Student: The target is a GyrI-like domain-containing protein: MYNKSEKKKEWVTNPFSITGQIQLKKVEEFQVVYIRHTGNYTSLAKEYARLMENLFRAAAKQKLLKADENQVLAMYHDNPEFGKEEQFRTSLCITVPKSCTAKEDGILGVMTIEGGLYNFRFFS

The starting minibinder is: MDIEIKFKSEPGKVKMPDGSTRPAELLRIKYRDDDDPDSSEEFFVLFINLDDGFLNPISVSSPEAAKRLLQ

The predicted pose of the binder on its target:
């Protein structure tokens, strides 16, 4: 982001997200659109392709898909050490480019991630 | 308004920064907006299956970038 001399041919977002342990990182405020799944992670694994199709299709209808400006995230809102697996909440997200305006509809939620110093993790 | 989106997935493995290898799946999304017949975009999302059952979706810039992550 701060270095314009780098080529944009290869990049990977969030390569350090392993088992929910995440490094401390400073993040500027950003917005996402999302689809939420409730259920255990086995059921999420069976459904994620369909959820991603719905997520991308709804985002495309809002003209939110811009080359090199969208990143995909999974947010895990529950602590997997506690609680009932069938109630775990996962949000599959696409970041909203700063040039775009997102709105909630019957499919997409909209969520703003406040800027700051965060421990990146799979749940909030 | 006609928007065409096609999805295709392919399995693989990813070498993680700690040196371990994880199962993964590359999801390719092709997008075209009929209101702009010259528009054509592809998005690549690499899903990494972690040991605890979490799925970690990672955006990649191209199939070439994904292949370098995939073993």
């Amino acid at each position: 982001m701060y270095n314009k001399s780098e080529k944009k041919k290869e990049w990977v977002t969030n390569p350090f997200s392993i088992t929910g342990q995440i490094q401390l990182k400073k993040v500027e405020e950003f917005q996402v659109v999302y689809i939420r799944h409730t259920g255990n992670y086995t059921s999420l694994a069976k459904e994620y392709a369909r959820l991603m199709e719905n997520l991308f299709r709804a985002a495309a209808k809002q003209k939110l898909l811009k080359a090199d400006e969208n990143q995909v995230l999974a947010m895990y809102h529950d602590n997997p050490e506690f609680g009932k697996e069938e109630q775990f909440r996962t949000s599959l997200c696409i970041t909203v480019p700063k040039s775009c305006t997102a709105k909630e509809d019957g499919i997409l939620g909209v969520m703003t991630i406040e800027g700051g110093l965060y421990n990146f993790r799979f749940f909030s | 308004m006609d928007i065409e989106i096609k999805f295709k997935s392919e399995p693989g493995k990813v070498k993680m920064p700690d040196g371990s290898t994880r199962p993964a799946e590359l999801l390719r999304i092709k997008y075209r907006d009929d209101d702009d017949p010259d528009s054509s975009e592809e998005f690549f999302v690499l899903f990494i299956n972690l040991d605890d059952g979490f799925l970690n979706p990672i955006s990649v810039s191209s199939p070439e970038a994904a292949k370098r992550l995939l073993q």

All structures, and all gains or losses in binding, are computed rather than measured.

Were the binder to carry Glu41Gln, Phe43Glu, Pro57Ile and Arg68Leu, how would it fare?

Tutor: Likely far worse, so the starting sequence remains the working design. Originally, binder Phe43 rests against target Phe56 and Leu65, Pro57 against target Val72, Leu73 and Ala74, and Glu41 against target Ala67, while Arg68 has no consistent partner. The candidate cannot be placed reliably on the target. Putting a charge on a hydrophobic patch at position 43 is a plausible cause, but the edits cannot be separated.

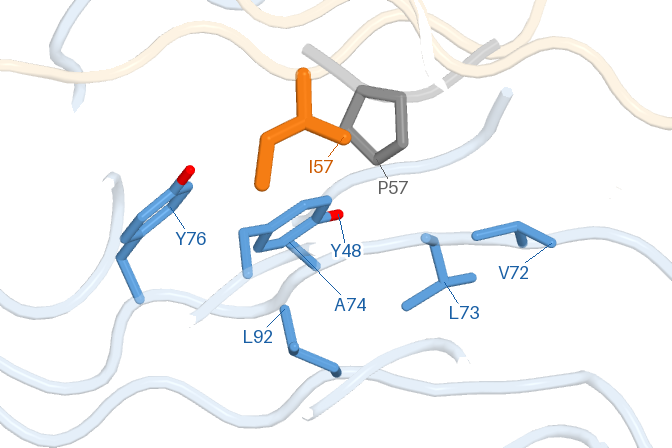
Pro57Ile, with the old side chain in gray, the new one in orange, and target residues including Val72, Leu73 and Ala74 in blue. Dashes in these pictures mark polar contacts in a single prediction; only those that persist from model to model count as bonds in the text.

Student: Assume Phe54Arg is introduced. Is binding predicted to drop?

Tutor: No, it's predicted to rise sharply, and this becomes the working design. On the binder's fourth strand, Phe54 touches target Tyr41, Tyr76 and Pro80. Arginine keeps only the tyrosines, whose rings may suit its positive charge. The binder also shifts: its Asp38 gains a backbone hydrogen bond with target Ala67, and its Leu55 leaves target Leu44, so the benefit may not be purely local.

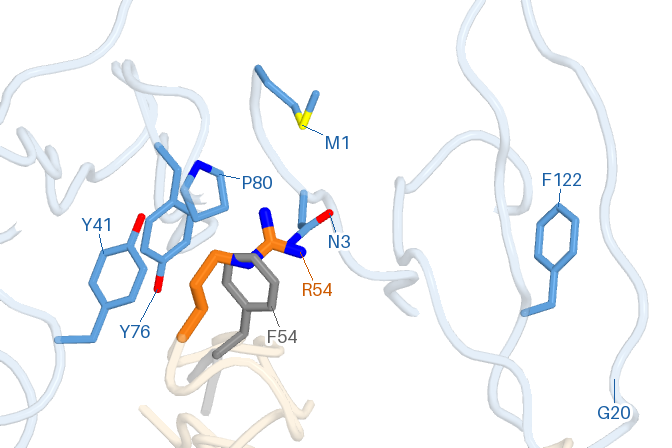
Phe54Arg with target Tyr41, Tyr76 and Pro80.

Student: Is the Leu55Trp candidate a stronger binder than the working design?

Tutor: No, it's predicted to be much weaker, so leucine stays. Either residue at this fourth-strand position touches target Tyr48 and makes a backbone hydrogen bond to target Tyr76. Tryptophan also reaches target Ala45, so the contacts don't explain the loss. Its large ring may fit poorly beside the target helix.

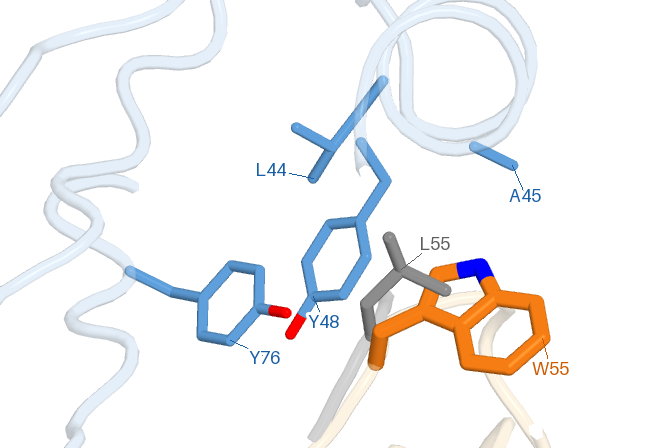
Leu55Trp with target Leu44, Ala45, Tyr48 and Tyr76.

Student: Is the Leu50Tyr version a better binder?

Tutor: No, it's modelled as a poorer one and is set aside. Neither side chain at this third-strand position consistently touches the target. Binder Ser40 loses its contact with target Ala67, which hints at an indirect effect without establishing one.

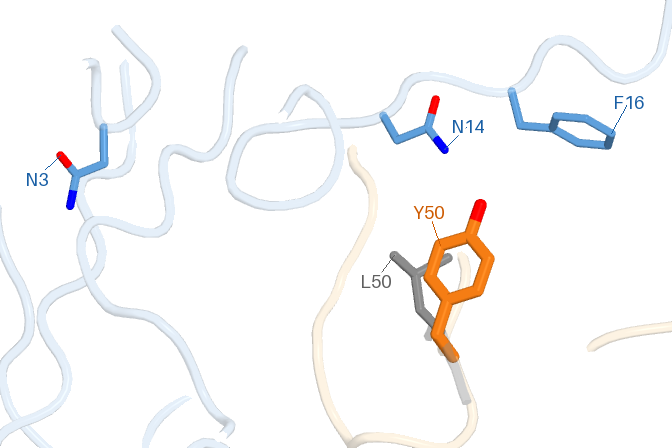
Leu50Tyr with target Asn3, Asn14 and Phe16.

Student: What happens to binding if we go with Ser59Asn?

Tutor: It's predicted to improve, and the edit is kept. Ser59, on the fourth strand, touches target Gln71 and hydrogen-bonds to the backbone of target Val72. Asparagine preserves this while adding a hydrogen bond to Gln71 and packing against Val72. Its longer amide side chain probably reaches this target strand better. Binder Leu55 also regains target Leu44.

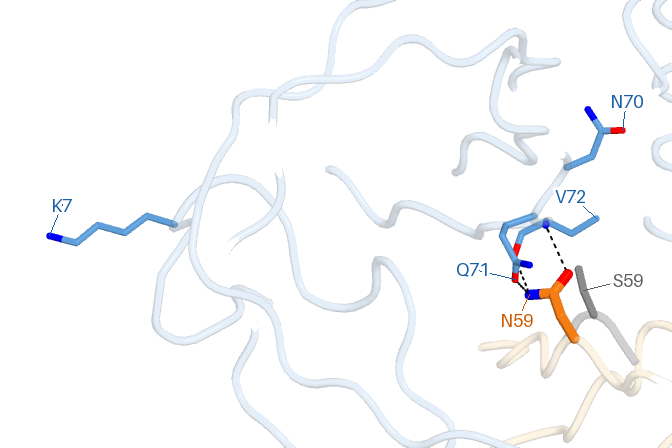
Ser59Asn with target Asn70, Gln71 and Val72.

Student: Were the binder to carry Ile3Tyr, Leu27Phe, Phe47Trp and Asn56Glu, how would it compare with the working design?

Tutor: Likely better, and all four edits carry forward. On the third strand, Trp47 keeps phenylalanine's contacts with target Tyr48 and Met52 and extends to Val72, Ala74 and Leu92, apparently filling more of the hydrophobic surface between helix and strands. Binder Tyr3 adds target Lys61 to the existing Ala60 contact. Position 27 trades target Met52 for Tyr48 and Ala49, and Glu56 lies against target Asn14 and Ser17, where asparagine only grazes Asn14 and Pro15. The binder shifts, and its Glu25 stops packing against target Tyr48. No single edit can take the credit.

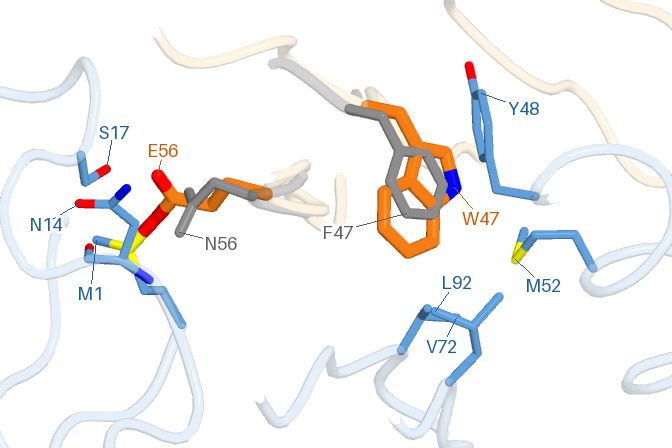
Phe47Trp and Asn56Glu with target Asn14, Ser17, Tyr48, Met52, Val72 and Leu92.

Student: Assume Ile5Glu, Asp36Gln, Phe43Ser and Glu56Gln are introduced. Does predicted binding drop?

Tutor: Yes, steeply, so none is kept. In the working design, Ile5 and Phe43 both cover target Phe56, Asp36 forms a salt bridge with target Lys66, and Glu56 meets target Asn14 and Ser17. No dependable bound arrangement emerges for the candidate. Stripping hydrophobic cover from Phe56 and removing the salt bridge could both contribute.

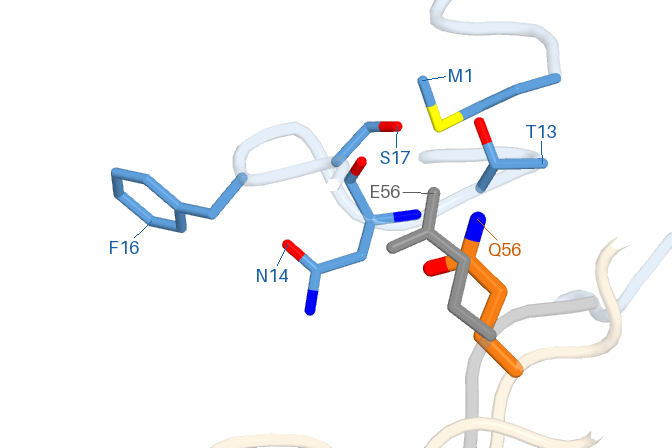
Glu56Gln, overlaid on the working design's pose, with target Asn14, Phe16 and Ser17.

Student: Is the candidate with Met1Glu, Phe7Tyr, Ser40Trp and Asp52Ile a stronger binder?

Tutor: No, it's expected to be far weaker, and the working design stands. Its placement is too uncertain to assign new contacts. Of the original residues, only Phe7 is well engaged, lying against target Glu53, Phe56 and Arg57. An added hydroxyl might be awkward there, but the other edits could equally be responsible.

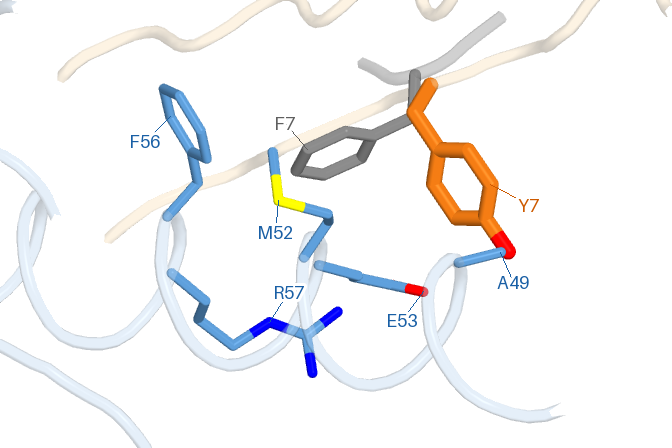
Phe7Tyr with target Glu53, Phe56 and Arg57.

Student: Does Ile5Arg make a better binder?

Tutor: No, a much poorer one by prediction, so isoleucine stays. From the first strand, Ile5 sits against target Phe56 and Arg57. Arginine gains a salt bridge with target Glu53, but gives up that packing and brings its positive charge near Arg57. The binder moves, and its Phe7 also loses Phe56 and Arg57. The salt bridge seems too little to offset the repulsion and lost packing.

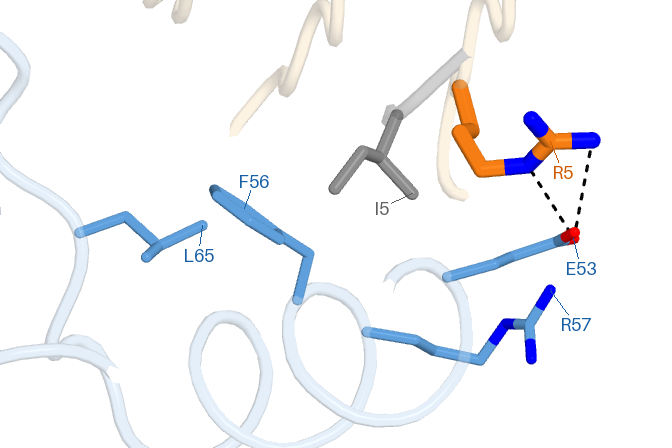
Ile5Arg with target Glu53, Phe56 and Arg57.

Student: What happens with Ile5Tyr, Met16Pro, Ile29Met and Ser40Asn?

Tutor: Computed binding gets far weaker, and the edits are dropped. Beforehand, binder Ile5 and Ile29 touch target Phe56, Met16 touches target Ile18, and Ser40 has no regular partner. Afterwards, there is no trustworthy complex to inspect. Reshaping the surface facing Phe56 may hurt, as may proline in the first strand, since it lacks the backbone NH used in strand pairing.

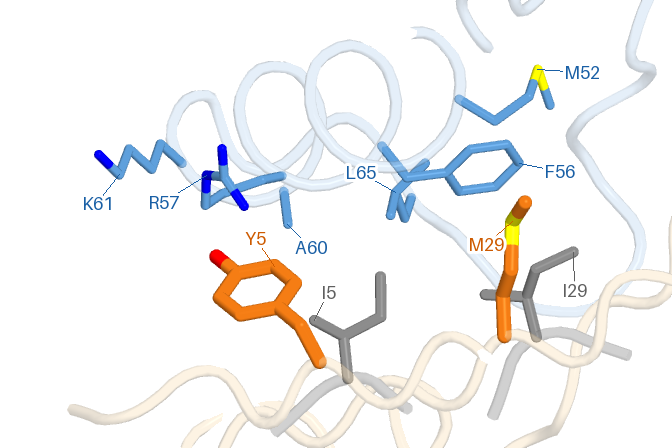
Ile5Tyr and Ile29Met with target Met52, Phe56, Arg57 and Ala60.

Student: Were the binder to carry Ser9Ile, how would it fare?

Tutor: Likely far worse, so serine remains. Ser9, on the first strand, makes no lasting contact with the target, yet the candidate has no convincing bound position. The contacts don't explain this; an effect on the binder's own fold is only a guess.

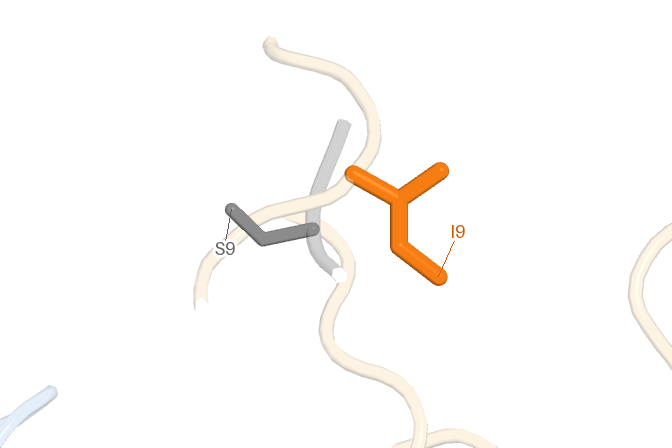
Ser9Ile, overlaid on the working design's pose, with no target residue near enough to draw.

Student: Assume Phe7Trp, Met16Leu, Tyr31Met and Ser40Glu go in together. Is binding predicted to fall?

Tutor: Yes, by a wide margin, and the working design is unchanged. Binder Phe7 normally meets target Glu53, Phe56 and Arg57, Tyr31 meets target Ala60 and Leu65, and Met16 meets target Ile18, while Ser40 has no firm contact. The candidate's position is unresolved. The replacements at 7, 16 and 31 are all hydrophobic, so shape may matter as well, though the new charge at 40 cannot be excluded.

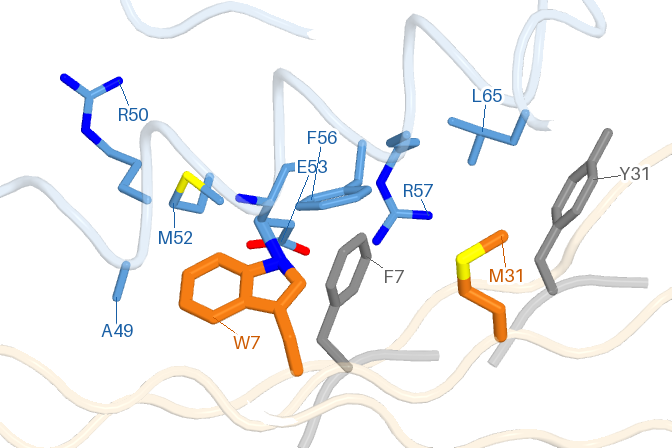
Phe7Trp and Tyr31Met with target Glu53, Phe56, Arg57 and Leu65.

Student: Is the candidate with Ile5Val, Phe7Ser, Ser39Leu and Arg54Leu stronger?

Tutor: No, it's predicted to be far weaker and is not adopted. Its contacts cannot be read with confidence. Shrinking binder Ile5 and Phe7 probably uncovers target Phe56 and Arg57, while Arg54Leu removes the charge beside target Tyr41 and Tyr76. Binder Ser39 only brushes target Leu65 to begin with. Each edit's share is unknown.

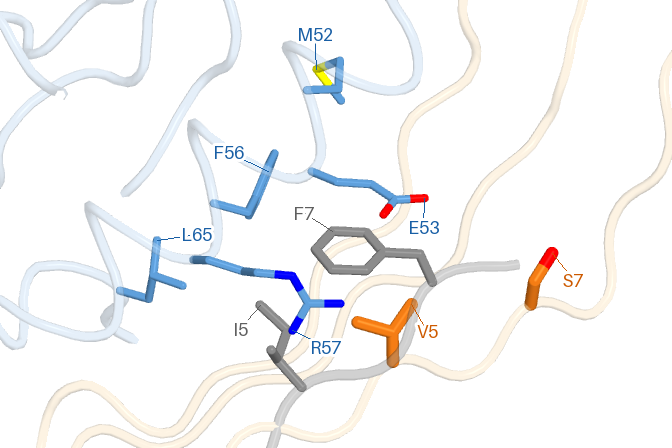
Ile5Val and Phe7Ser, overlaid on the working design's pose, with target Glu53, Phe56 and Arg57.

Student: Is the Asn49His version a better binder than the working design?

Tutor: No, they're predicted to be on par, and asparagine stays. Asn49, on the third strand, has no stable partner, whereas histidine leans on target Tyr48 and hydrogen-bonds to it. Binder Glu25, Phe27, Trp47 and Leu55 already engage that tyrosine, so perhaps little is left to gain.

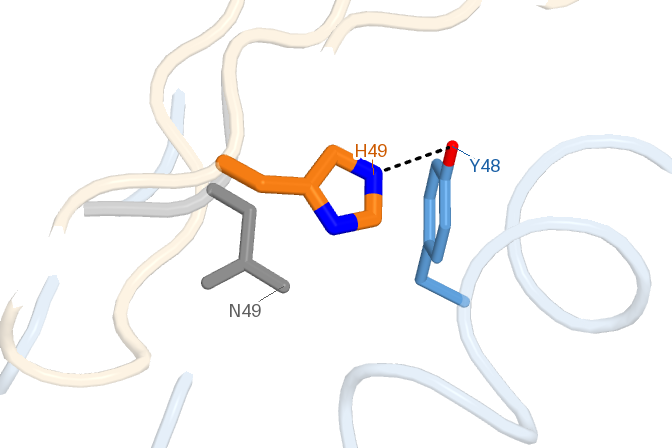
Asn49His with target Tyr48.

Student: What happens if we go with Glu25Met, Asp38Glu, Arg54Val and Ile58Val?

Tutor: Modelled binding gets weaker, so these are left out. Met25 touches target Tyr48 but loses glutamate's hydrogen bond to it, and position 38 loses its backbone hydrogen bond with target Ala67. Val54 still meets target Tyr41 and Tyr76, now without a charge, and binder Leu55 leaves target Leu44. In return, position 58 goes from grazing target Ser17 to touching Phe123, binder Phe27 reaches target Met52, and binder Glu56 forms a salt bridge with target Arg121. Together, the losses appear to outweigh the gains.

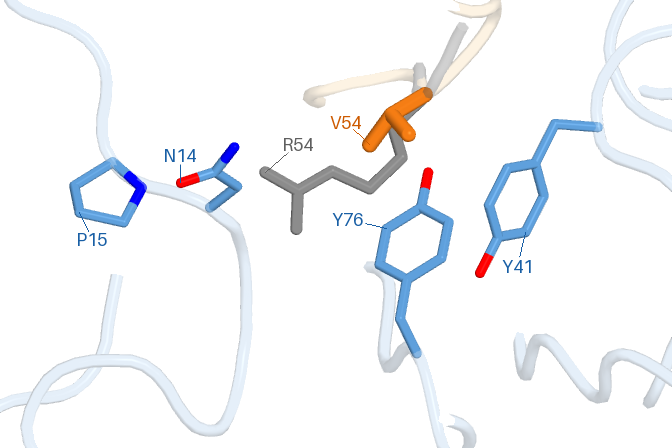
Arg54Val with target Tyr41 and Tyr76.

Student: Were the binder to carry Val45Ile, how would it compare?

Tutor: Likely on par, so valine is retained. This third-strand position keeps target Val72 and exchanges Met52 for Phe56. The binder shifts, bringing its Ser40 against target Ala67 and its Glu56 into a salt bridge with target Arg121. The extra carbon seems to be accommodated without net benefit.

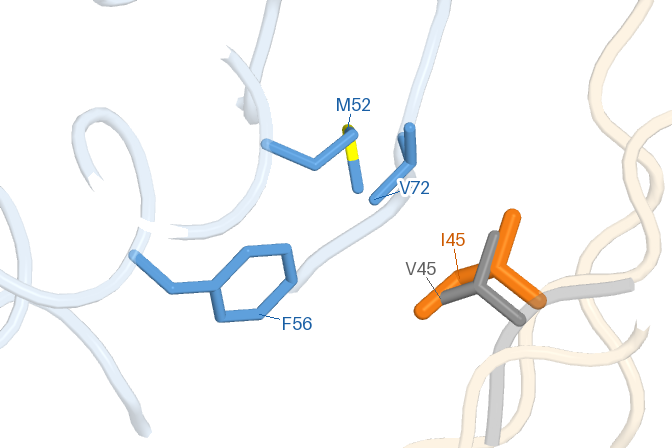
Val45Ile with target Met52, Phe56 and Val72.

Student: Which design is best overall?

Tutor: The one carrying Ile3Tyr, Leu27Phe, Phe47Trp, Phe54Arg, Asn56Glu and Ser59Asn. It is predicted to bind far better than the start, with a confidently modelled interface: MDYEIKFKSEPGKVKMPDGSTRPAELFRIKYRDDDDPDSSEEFFVLWINLDDGRLEPINVSSPEAAKRLLQ

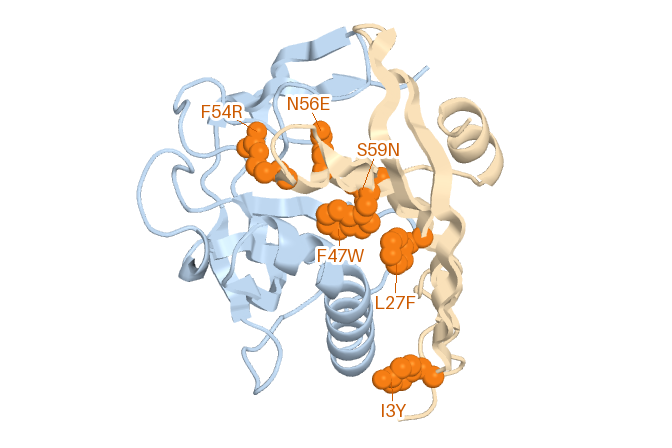
The whole final complex, with the target in pale blue, the binder in pale orange, and side chains that differ from the start as orange spheres.

Student: What does this target want from a binder?

Tutor: The predictions favor a hydrophobic sheet face against the target helix bearing Tyr48, Met52 and Phe56. Binder Ile5, Phe7, Ile29 and Phe43 surround Phe56, with valine or isoleucine acceptable at 45. Binder Phe27, Trp47 and Leu55 meet Tyr48, and Trp47 and Pro57 reach the target's strands, although support for Phe27 and Trp47 comes only from a combined change.

Around that core, they favor well-placed polar side chains: arginine at 54 against target Tyr41 and Tyr76, and asparagine at 59 hydrogen-bonding to target Gln71 and Val72. Each helps as a lone edit. Binder Asp33 and Asp36 also pair with target Lys63 and Lys66.

They disfavor arginine at 5, tryptophan at 55, and combined changes that replace Ile5, Phe7 or Phe43. Positions without direct contacts also need care, since Ser9Ile and Leu50Tyr both lower predicted binding, and an added contact alone is no assurance of a gain.